Scientist: What is the starting design, and how does it sit?

Colleague: It is a 90-residue minibinder against FlgN, a flagella synthesis protein from Enterobacterales. Every structure and outcome here is a computer prediction, with no laboratory measurement behind it.

Scientist: The target sequence is MNVESGALAPQDKHQLVKNLLAGITQDSESYHQLSQLLAKQRTAMIACRAQETEQINQQLMAYYAQLSASSRQRAAALRALNLPGDAQGMRFLISRLPQTLAATIGQRWQSLKQAAQTCQTLNERNGLLLTMQQEVMQSVLGDARETHDYLYSR

The starting binder is MKLKYSPASEELKKKAKEFLEKFMKENPNVIIGPKGLFVPRDKDGNLLPPPPNGVIPVFAMVPKKGMSKEEFEEAQKEFMKKFEKVLDEQ

The predicted pose of the binder on its target:
Amino acid sequence: MNVESGALAPQDKHQLVKNLLAGITQDSESYHQLSQLLAKQRTAMIACRAQETEQINQQLMAYYAQLSASSRQRAAALRALNLPGDAQGMRFLISRLPQTLAATIGQRWQSLKQAAQTCQTLNERNGLLLTMQQEVMQSVLGDARETHDYLYSR
Amino acid sequence: MKLKYSPASEELKKKAKEFLEKFMKENPNVIIGPKGLFVPRDKDGNLLPPPPNGVIPVFAMVPKKGMSKEEFEEAQKEFMKKFEKVLDEQ
């Protein structure tokens, strides 16, 4: 599709909306998986299972990268429809769709936002553990100077 | 959507340090020390919170020589139960 050639044909706009709906649905599942990983990581951190914590962290980073890329694709799809590439653009799109499709996309969009908010809350809880563990370890090892080199080994 | 790490309160950090020191005194067969956790940068090179260097020391429990696998696993379970109480008291 050549976006520079002007307004999109009706079938091309239909395909963009279909892809956008599929992406929203896929992202909601990804956020659900991410929330489960965040809960598992918290357990691993408080049990001092550092290898498991690191393995889960790598999986989390992969999901973050995937969701970031999907968000950019969503923004690009909205802009290809001459809408803002943000939540305002989503509201405009939903307001202009046939009633049945608007209800479906609207419901899926709200579910995605809720799943993302849940993950943000869980991530902030785990981040508190990370910052606390970092500062406590630095304080404890700073008190015992001869073990200072220990921090960089891992 | 950007994900953030929240800073820990000074009260929580103090309680966690006291707990860690007490636990190690009471459990001389384990060592609790740091293990580096790599936190990747985003595509623009920004470090995700909290660390600017991209590596975070997390608690790692290591058995001293002679400790059985079963004894070590029990120590990890005990640490988790007690530490979770410290976190919940916030």

Which parts meet?

Colleague: The binder's first helix lies along target Met132 to Val140. Its first strand reaches target Thr53 and Asn57, and its second runs from target Gln134 to the loop residue Cys48. Its second helix covers target Ile46, with binder Glu84 forming a salt bridge to target Arg42.

Scientist: What do Pro57Tyr and Met80Ala do to the binder? Pro57, in the second strand, touches target Gln134, and Met80, in the second helix, rests on target Ile46 and Ala47.

Colleague: The mutant ranks far higher and becomes the best design so far. Tyr57 hydrogen-bonds backbone to backbone with target Gln134 and packs against Met137 and Leu141, while Ala80 keeps methionine's partners. Replacing proline frees a backbone NH, which may help, though neither substitution is isolated.

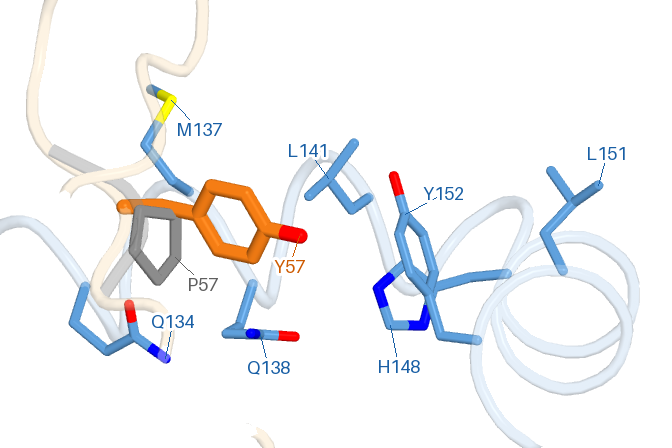
Pro57Tyr near target Gln134, Met137 and Leu141, with the old side chain gray, the new one orange and target residues blue. In every panel, a dashed line is a polar contact in that particular model; the text counts only contacts that most of the models share.

Scientist: Building on that, what about Leu37Phe and Met61Glu? Leu37, in the first strand, meets target Thr53 and Glu54, and Met61, in the second, pairs its backbone with target Cys48.

Colleague: They are predicted to be very damaging. The binder shifts, and although Phe37 adds target Asn57 and Leu130, Glu61 has no stable contact. Losing the backbone pairing may outweigh the extra packing.

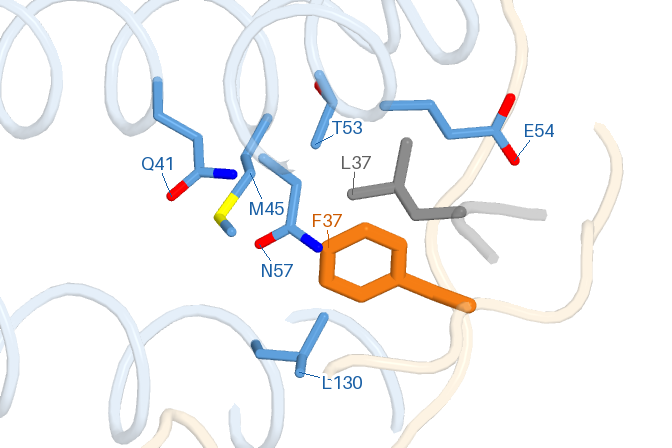
Leu37Phe with target Thr53, Glu54, Asn57 and Leu130.

Scientist: And Leu3Phe with Phe79Leu? Leu3, in the opening loop, grazes target Asn123, and Phe79, in the second helix, lies against target Cys48.

Colleague: This mutant ranks lower. Phe3 reaches target Tyr64, Cys119 and Gln120, and Leu79 adds Ala47. However, binder Tyr57 loses its backbone pairing and its contact with target Leu141, which may cost more than those gains provide.

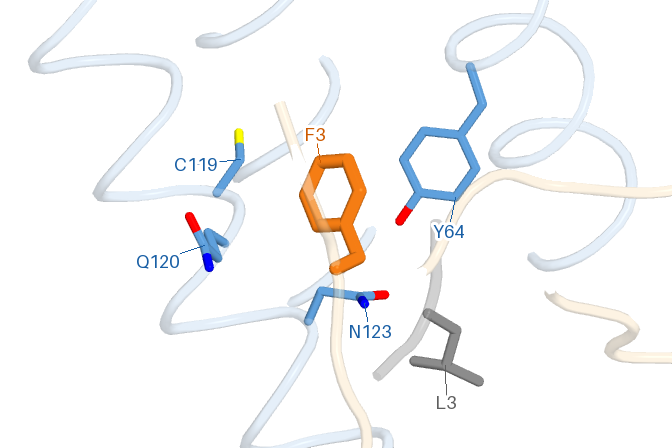
Leu3Phe near target Tyr64, Cys119, Gln120 and Asn123, with the old binder laid onto the new pose.

Scientist: How about Lys17Arg, Gln76Leu and Ala80Met? Lys17, in the first helix, hydrogen-bonds to target Ser139. In the second helix, Gln76 touches target Arg49, and Ala80 touches Ile46 and Ala47.

Colleague: Together they are predicted to impair binding. Arg17 only brushes target Ser139, Leu76 moves to Ala47, and Met80 gains no partner. Binder Met61 loses its pairing with target Cys48, so disturbance around that loop is a plausible cause.

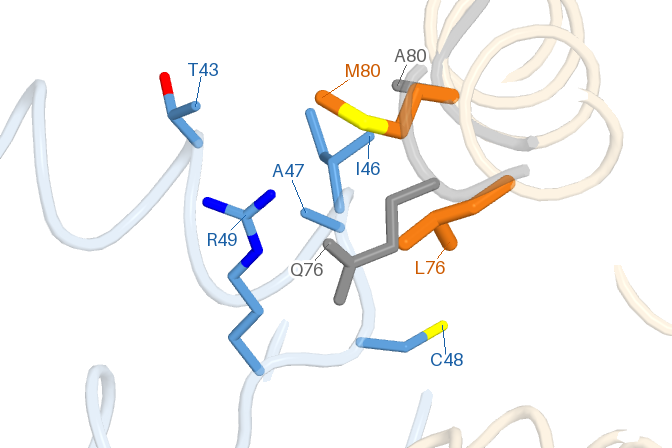
Ala80Met and Gln76Leu beside target Ile46, Ala47, Cys48 and Arg49.

Scientist: Suppose Gln76Leu comes with Ile56Asn and Tyr57Ile instead. Gln76 meets target Arg49, second-strand Ile56 packs against target Leu130 and Gln134, and Tyr57 holds target Gln134, Met137 and Leu141.

Colleague: The ranking is much lower, and the pose moves. Asn56 keeps only target Leu130, and Leu76 hardly reaches the target. Ile57 retains a hydrogen bond to Gln134 but loses the backbone pairing and Leu141, suggesting that a free NH there is not enough.

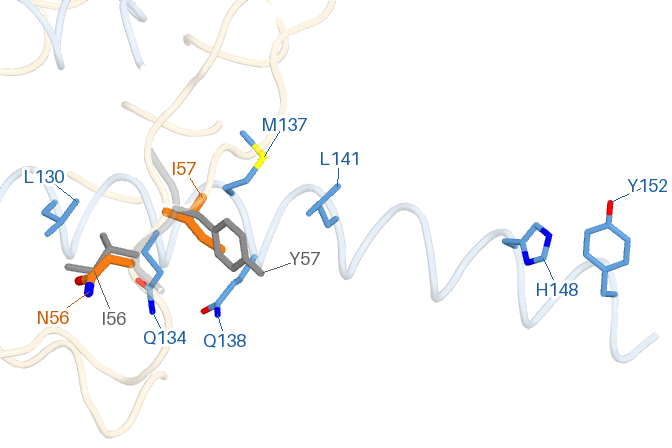
Tyr57Ile and Ile56Asn near target Leu130, Gln134, Met137 and Leu141.

Scientist: What of Met1Lys, Ser6Tyr and Lys17Tyr? In the opening loop, Met1 contacts target Tyr64, Cys119, Gln120 and Asn123, and Ser6 makes a backbone hydrogen bond to target Thr131. Lys17 bonds to target Ser139.

Colleague: They are predicted to be tolerated, without gain, so they are not kept. Lys1 just skims target Gln120, Tyr6 finds Leu128, and Tyr17 finds Val140. Either the old contacts matter little or the new packing compensates.

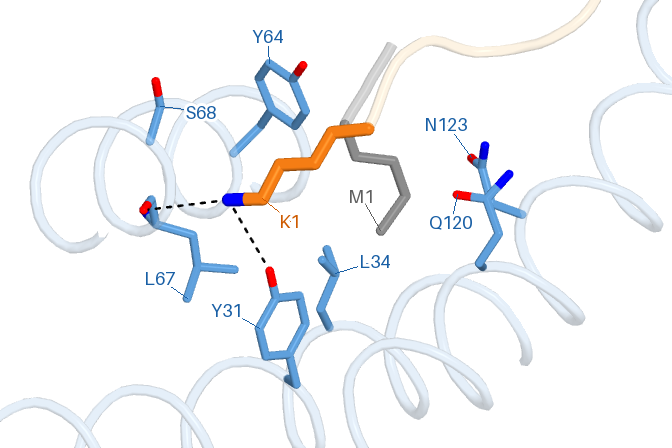
Met1Lys near target Tyr64, Gln120 and Asn123.

Scientist: And Ile56Val with Phe59Tyr, both in the second strand? Ile56 meets target Leu130 and Gln134. Phe59 contacts target Cys48, Gln133, Val136 and Met137, with a backbone hydrogen bond to Gln133.

Colleague: The ranking is about the same, and the best design so far stands. In a shifted pose, Val56 keeps target Leu130, and Tyr59 lies against Gln134 and Met137. Binder Ala16 and Leu20 pick up target Val136, Met137 and Val140, perhaps replacing the lost packing.

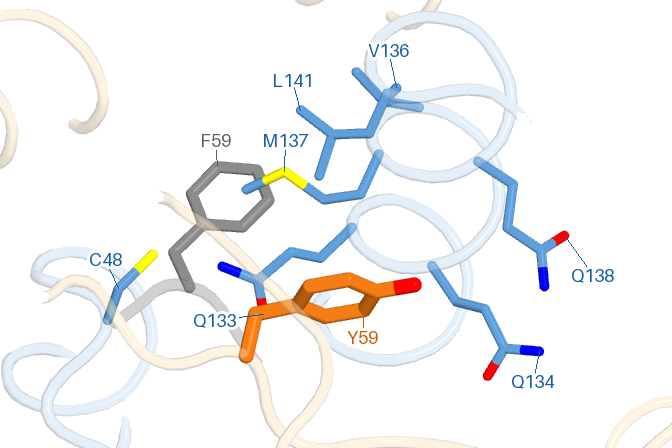
Phe59Tyr among target Cys48, Gln133, Gln134, Val136 and Met137.

Scientist: What happens with Lys43Trp, Ala60Leu and Gln76Trp? Loop residue Lys43 sits near the like charge of target Arg72, second-strand Ala60 grazes target Cys48 and Ala50, and Gln76 touches target Arg49.

Colleague: This mutant ranks far lower and cannot be placed reliably on the target. All the replacements are bulky and hydrophobic, but there are no dependable contacts to show which is responsible.

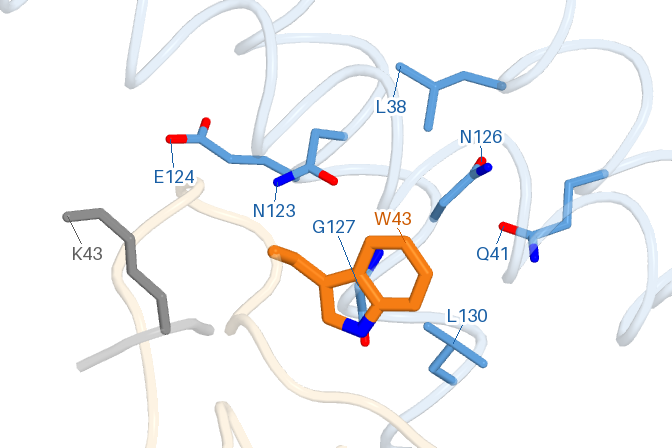
Lys43Trp, laid onto the earlier pose, near target Leu38, Gln41, Asn123 and Leu130.

Scientist: What about Lys4His and Val55Ser? Lys4, in the opening loop, lightly touches target Glu124, and second-strand Val55 lightly touches target Gln134.

Colleague: Their predicted effect is neutral, and neither carries forward. His4 brushes target Gln120 and Glu124, and Ser55 has no lasting contact. Both positions seem peripheral in this pose.

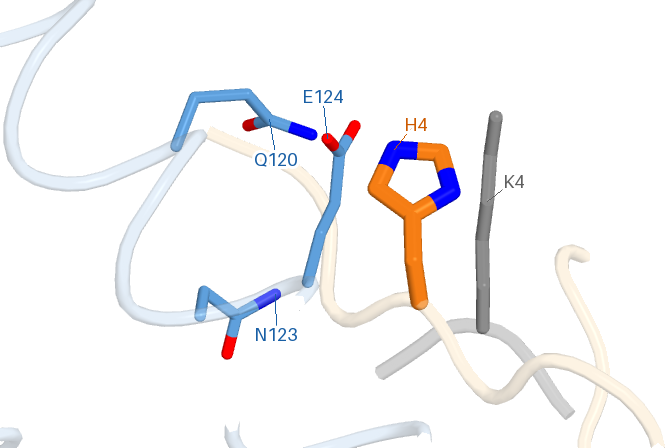
Lys4His beside target Gln120, Asn123 and Glu124.

Scientist: And Leu37Met with Pro52Tyr? Leu37 rests on target Thr53 and Glu54, while Pro52, in a loop, has no regular partner.

Colleague: The pair is predicted to improve binding, giving a new best design so far. Met37 adds target Asn57, Tyr52 grazes Gln134, and binder Lys17 gains a salt bridge to target Asp143. Flexible methionine may fit this polar helix face better than a rigid ring, though the credit cannot be divided.

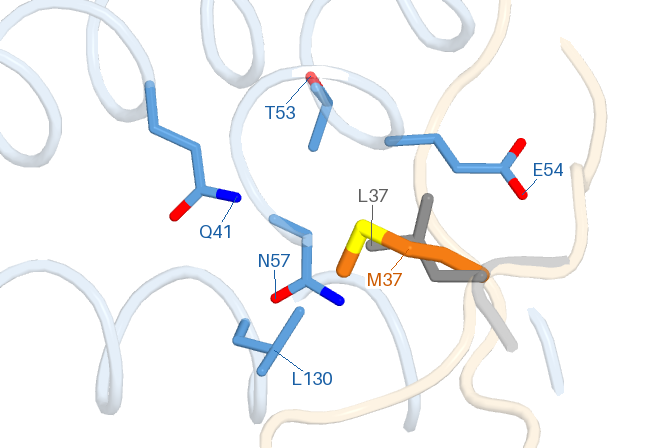
Leu37Met with target Thr53, Glu54 and Asn57.

Scientist: From there, what do Tyr57His and Leu87Trp do? Tyr57 holds target Gln134, Met137 and Leu141, and Leu87, in the second helix, contacts target Ile46 and Leu129.

Colleague: They are predicted to be tolerated but bring no gain, and are dropped. His57 preserves tyrosine's contacts, hydrogen-bonds further to target Gln134 and reaches Tyr152. Trp87 trades target Ile46 for Leu128 and Met132. Apparently another ring serves at 57, and 87 accepts a larger hydrophobic group.

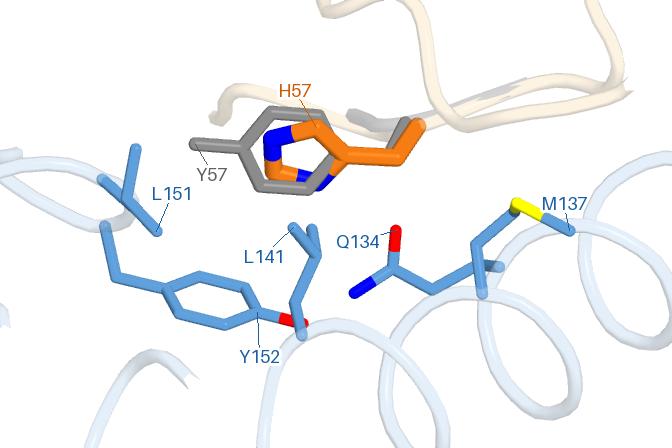
Tyr57His near target Gln134, Met137, Leu141 and Tyr152.

Scientist: How do Ala8Leu and Met37His fare? Ala8, in the opening loop, touches target Met132, and Met37 lies on target Thr53, Glu54 and Asn57.

Colleague: The prediction is that they impair binding. Leu8 adds target Leu128 and Thr131, but His37 loses steady contact, the pose shifts, and binder Lys17 loses its salt bridge. As with phenylalanine, a ring may fit poorly at 37.

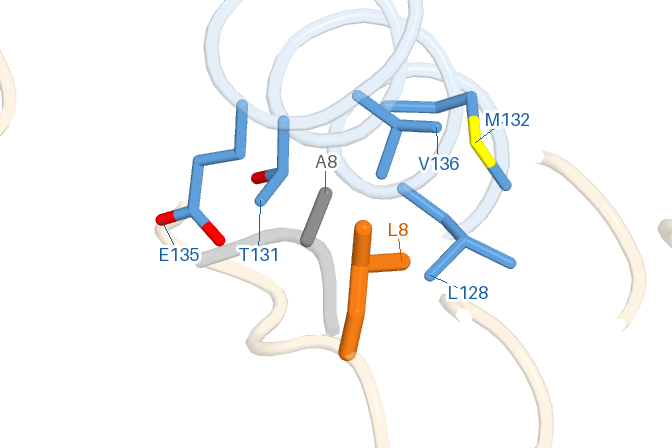
Ala8Leu beside target Leu128, Thr131 and Met132.

Scientist: And Ala60Ile with Leu87Glu? Ala60 is just in reach of target Cys48 and Ala50, and Leu87 packs against target Ile46 and Leu129.

Colleague: These are predicted to be severely damaging, leaving no trustworthy pose. Glutamate would put a charge against a hydrophobic patch, and branched isoleucine might fit badly beside the target's loop. Either could be the cause.

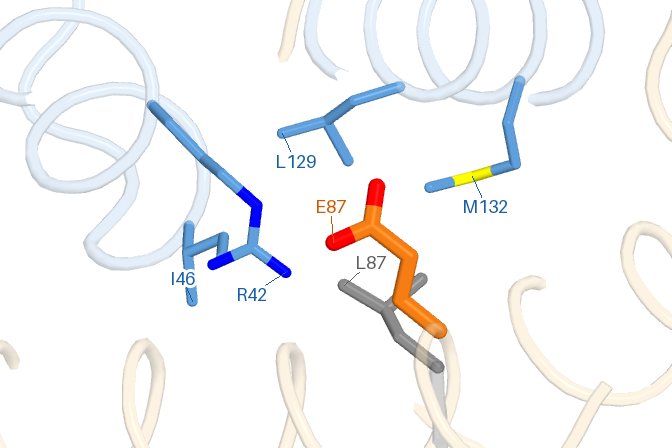
Leu87Glu, laid onto the earlier pose, near target Arg42, Ile46, Leu129 and Met132.

Scientist: What about Pro49Leu, Phe59Asn and Ala60His? Loop residue Pro49 has no stable contact. Phe59 touches target Cys48, Met132, Gln133, Val136 and Met137, and Ala60 skims target Cys48 and Ala50.

Colleague: The combination is predicted to be advantageous and becomes the best design so far. Leu49 stays free, Asn59 keeps only target Cys48, and His60 packs against Ala50. The binder shifts, giving up Met1's contacts while its first helix gains packing on target Val136, Ser139 and Val140. A smaller residue at 59 may allow that, and size alone seems not to explain the earlier results at 60.

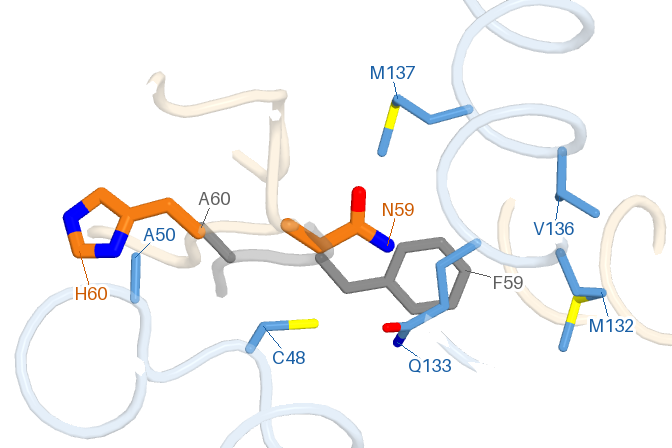
Phe59Asn and Ala60His near target Cys48, Ala50, Gln133 and Val136.

Scientist: On that background, what of Leu49Lys, Tyr52Lys and Phe79Tyr? Leu49 is free, Tyr52 now rests on target Leu130, and Phe79 on target Cys48.

Colleague: The ranking barely changes, so they are not adopted. The pose shifts and neither lysine finds a steady partner, but Tyr79 keeps target Cys48. The Tyr52 contact therefore looks dispensable.

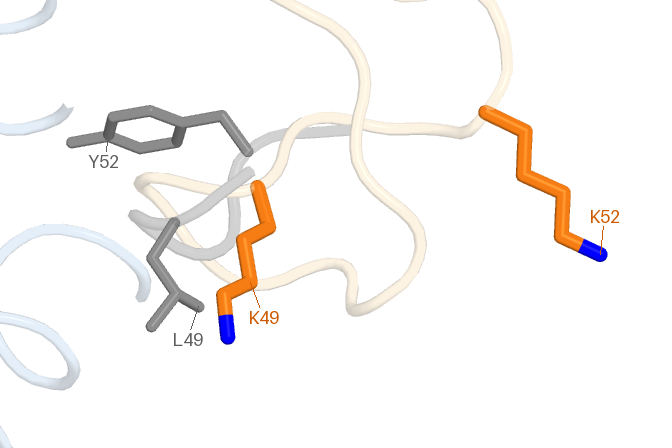
Tyr52Lys and Leu49Lys, with the old binder laid onto the new pose and no target residue close enough to draw.

Scientist: And Glu21Asp, Tyr52Trp and Phe79Leu? Glu21, in the first helix, touches target Val140 near the like-charged Asp143. Tyr52 meets target Leu130, and Phe79 meets target Cys48.

Colleague: This mutant ranks far lower, with no reliable placement and so no contacts to explain it. Both mutants carrying Leu79 rank lower, which hints that a ring matters there, although other substitutions accompany it each time.

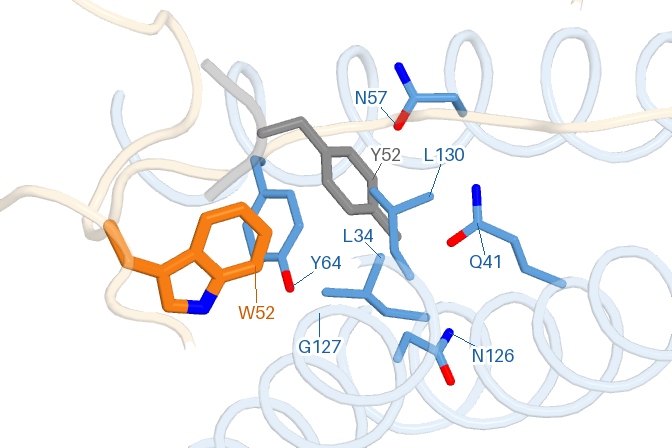
Tyr52Trp, laid onto the earlier pose, near target Gln41, Asn57 and Leu130.

Scientist: Which design is best overall?

Colleague: The one combining Leu37Met, Pro49Leu, Pro52Tyr, Pro57Tyr, Phe59Asn, Ala60His and Met80Ala. It ranks far above the start, with a confidently predicted interface.

Its sequence is MKLKYSPASEELKKKAKEFLEKFMKENPNVIIGPKGMFVPRDKDGNLLLPPYNGVIYVNHMVPKKGMSKEEFEEAQKEFAKKFEKVLDEQ

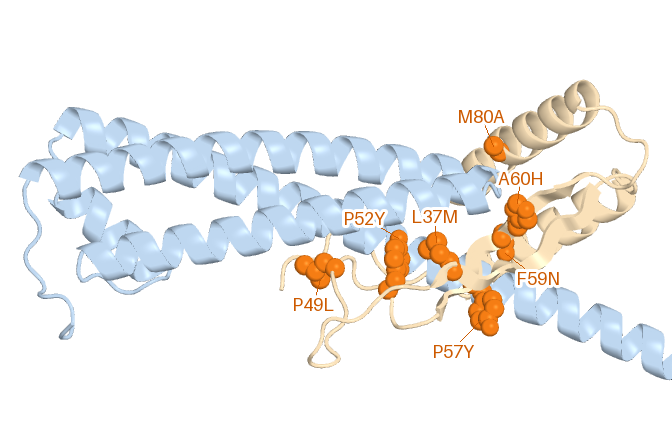
The final complex, with the target pale blue, the binder pale orange and side chains that differ from the start as orange spheres.

Scientist: So what does this target want from a binder?

Colleague: The predictions favor a hold on two regions. Around target Ile46 to Ala50, they favor binder Met61's backbone pairing with Cys48, an aromatic ring at 79, glutamine at 76 hydrogen-bonding to Ala47 and Arg49, and a hydrophobic residue at 87. Alanine suffices at 80, and Glu84 complements target Arg42. Nearby, flexible methionine at 37 suits target Thr53, Glu54 and Asn57.

Along target Met132 to Asp143, they favor tyrosine or histidine at binder position 57, with a backbone hydrogen bond to Gln134. Binder Ala16 and Leu20 supply nonpolar packing, while Lys13 and Lys17 pair with target Glu135 and Asp143. Between the two regions, Asn59 with His60 is favored, whereas packing by the binder's first residue appears optional.

The predictions argue against rings at binder position 37, acids at 61 or 87, leucine or isoleucine at 60, leucine or tryptophan at 76, and leucine at 79. Each appears only alongside other substitutions, so these warnings remain inferences.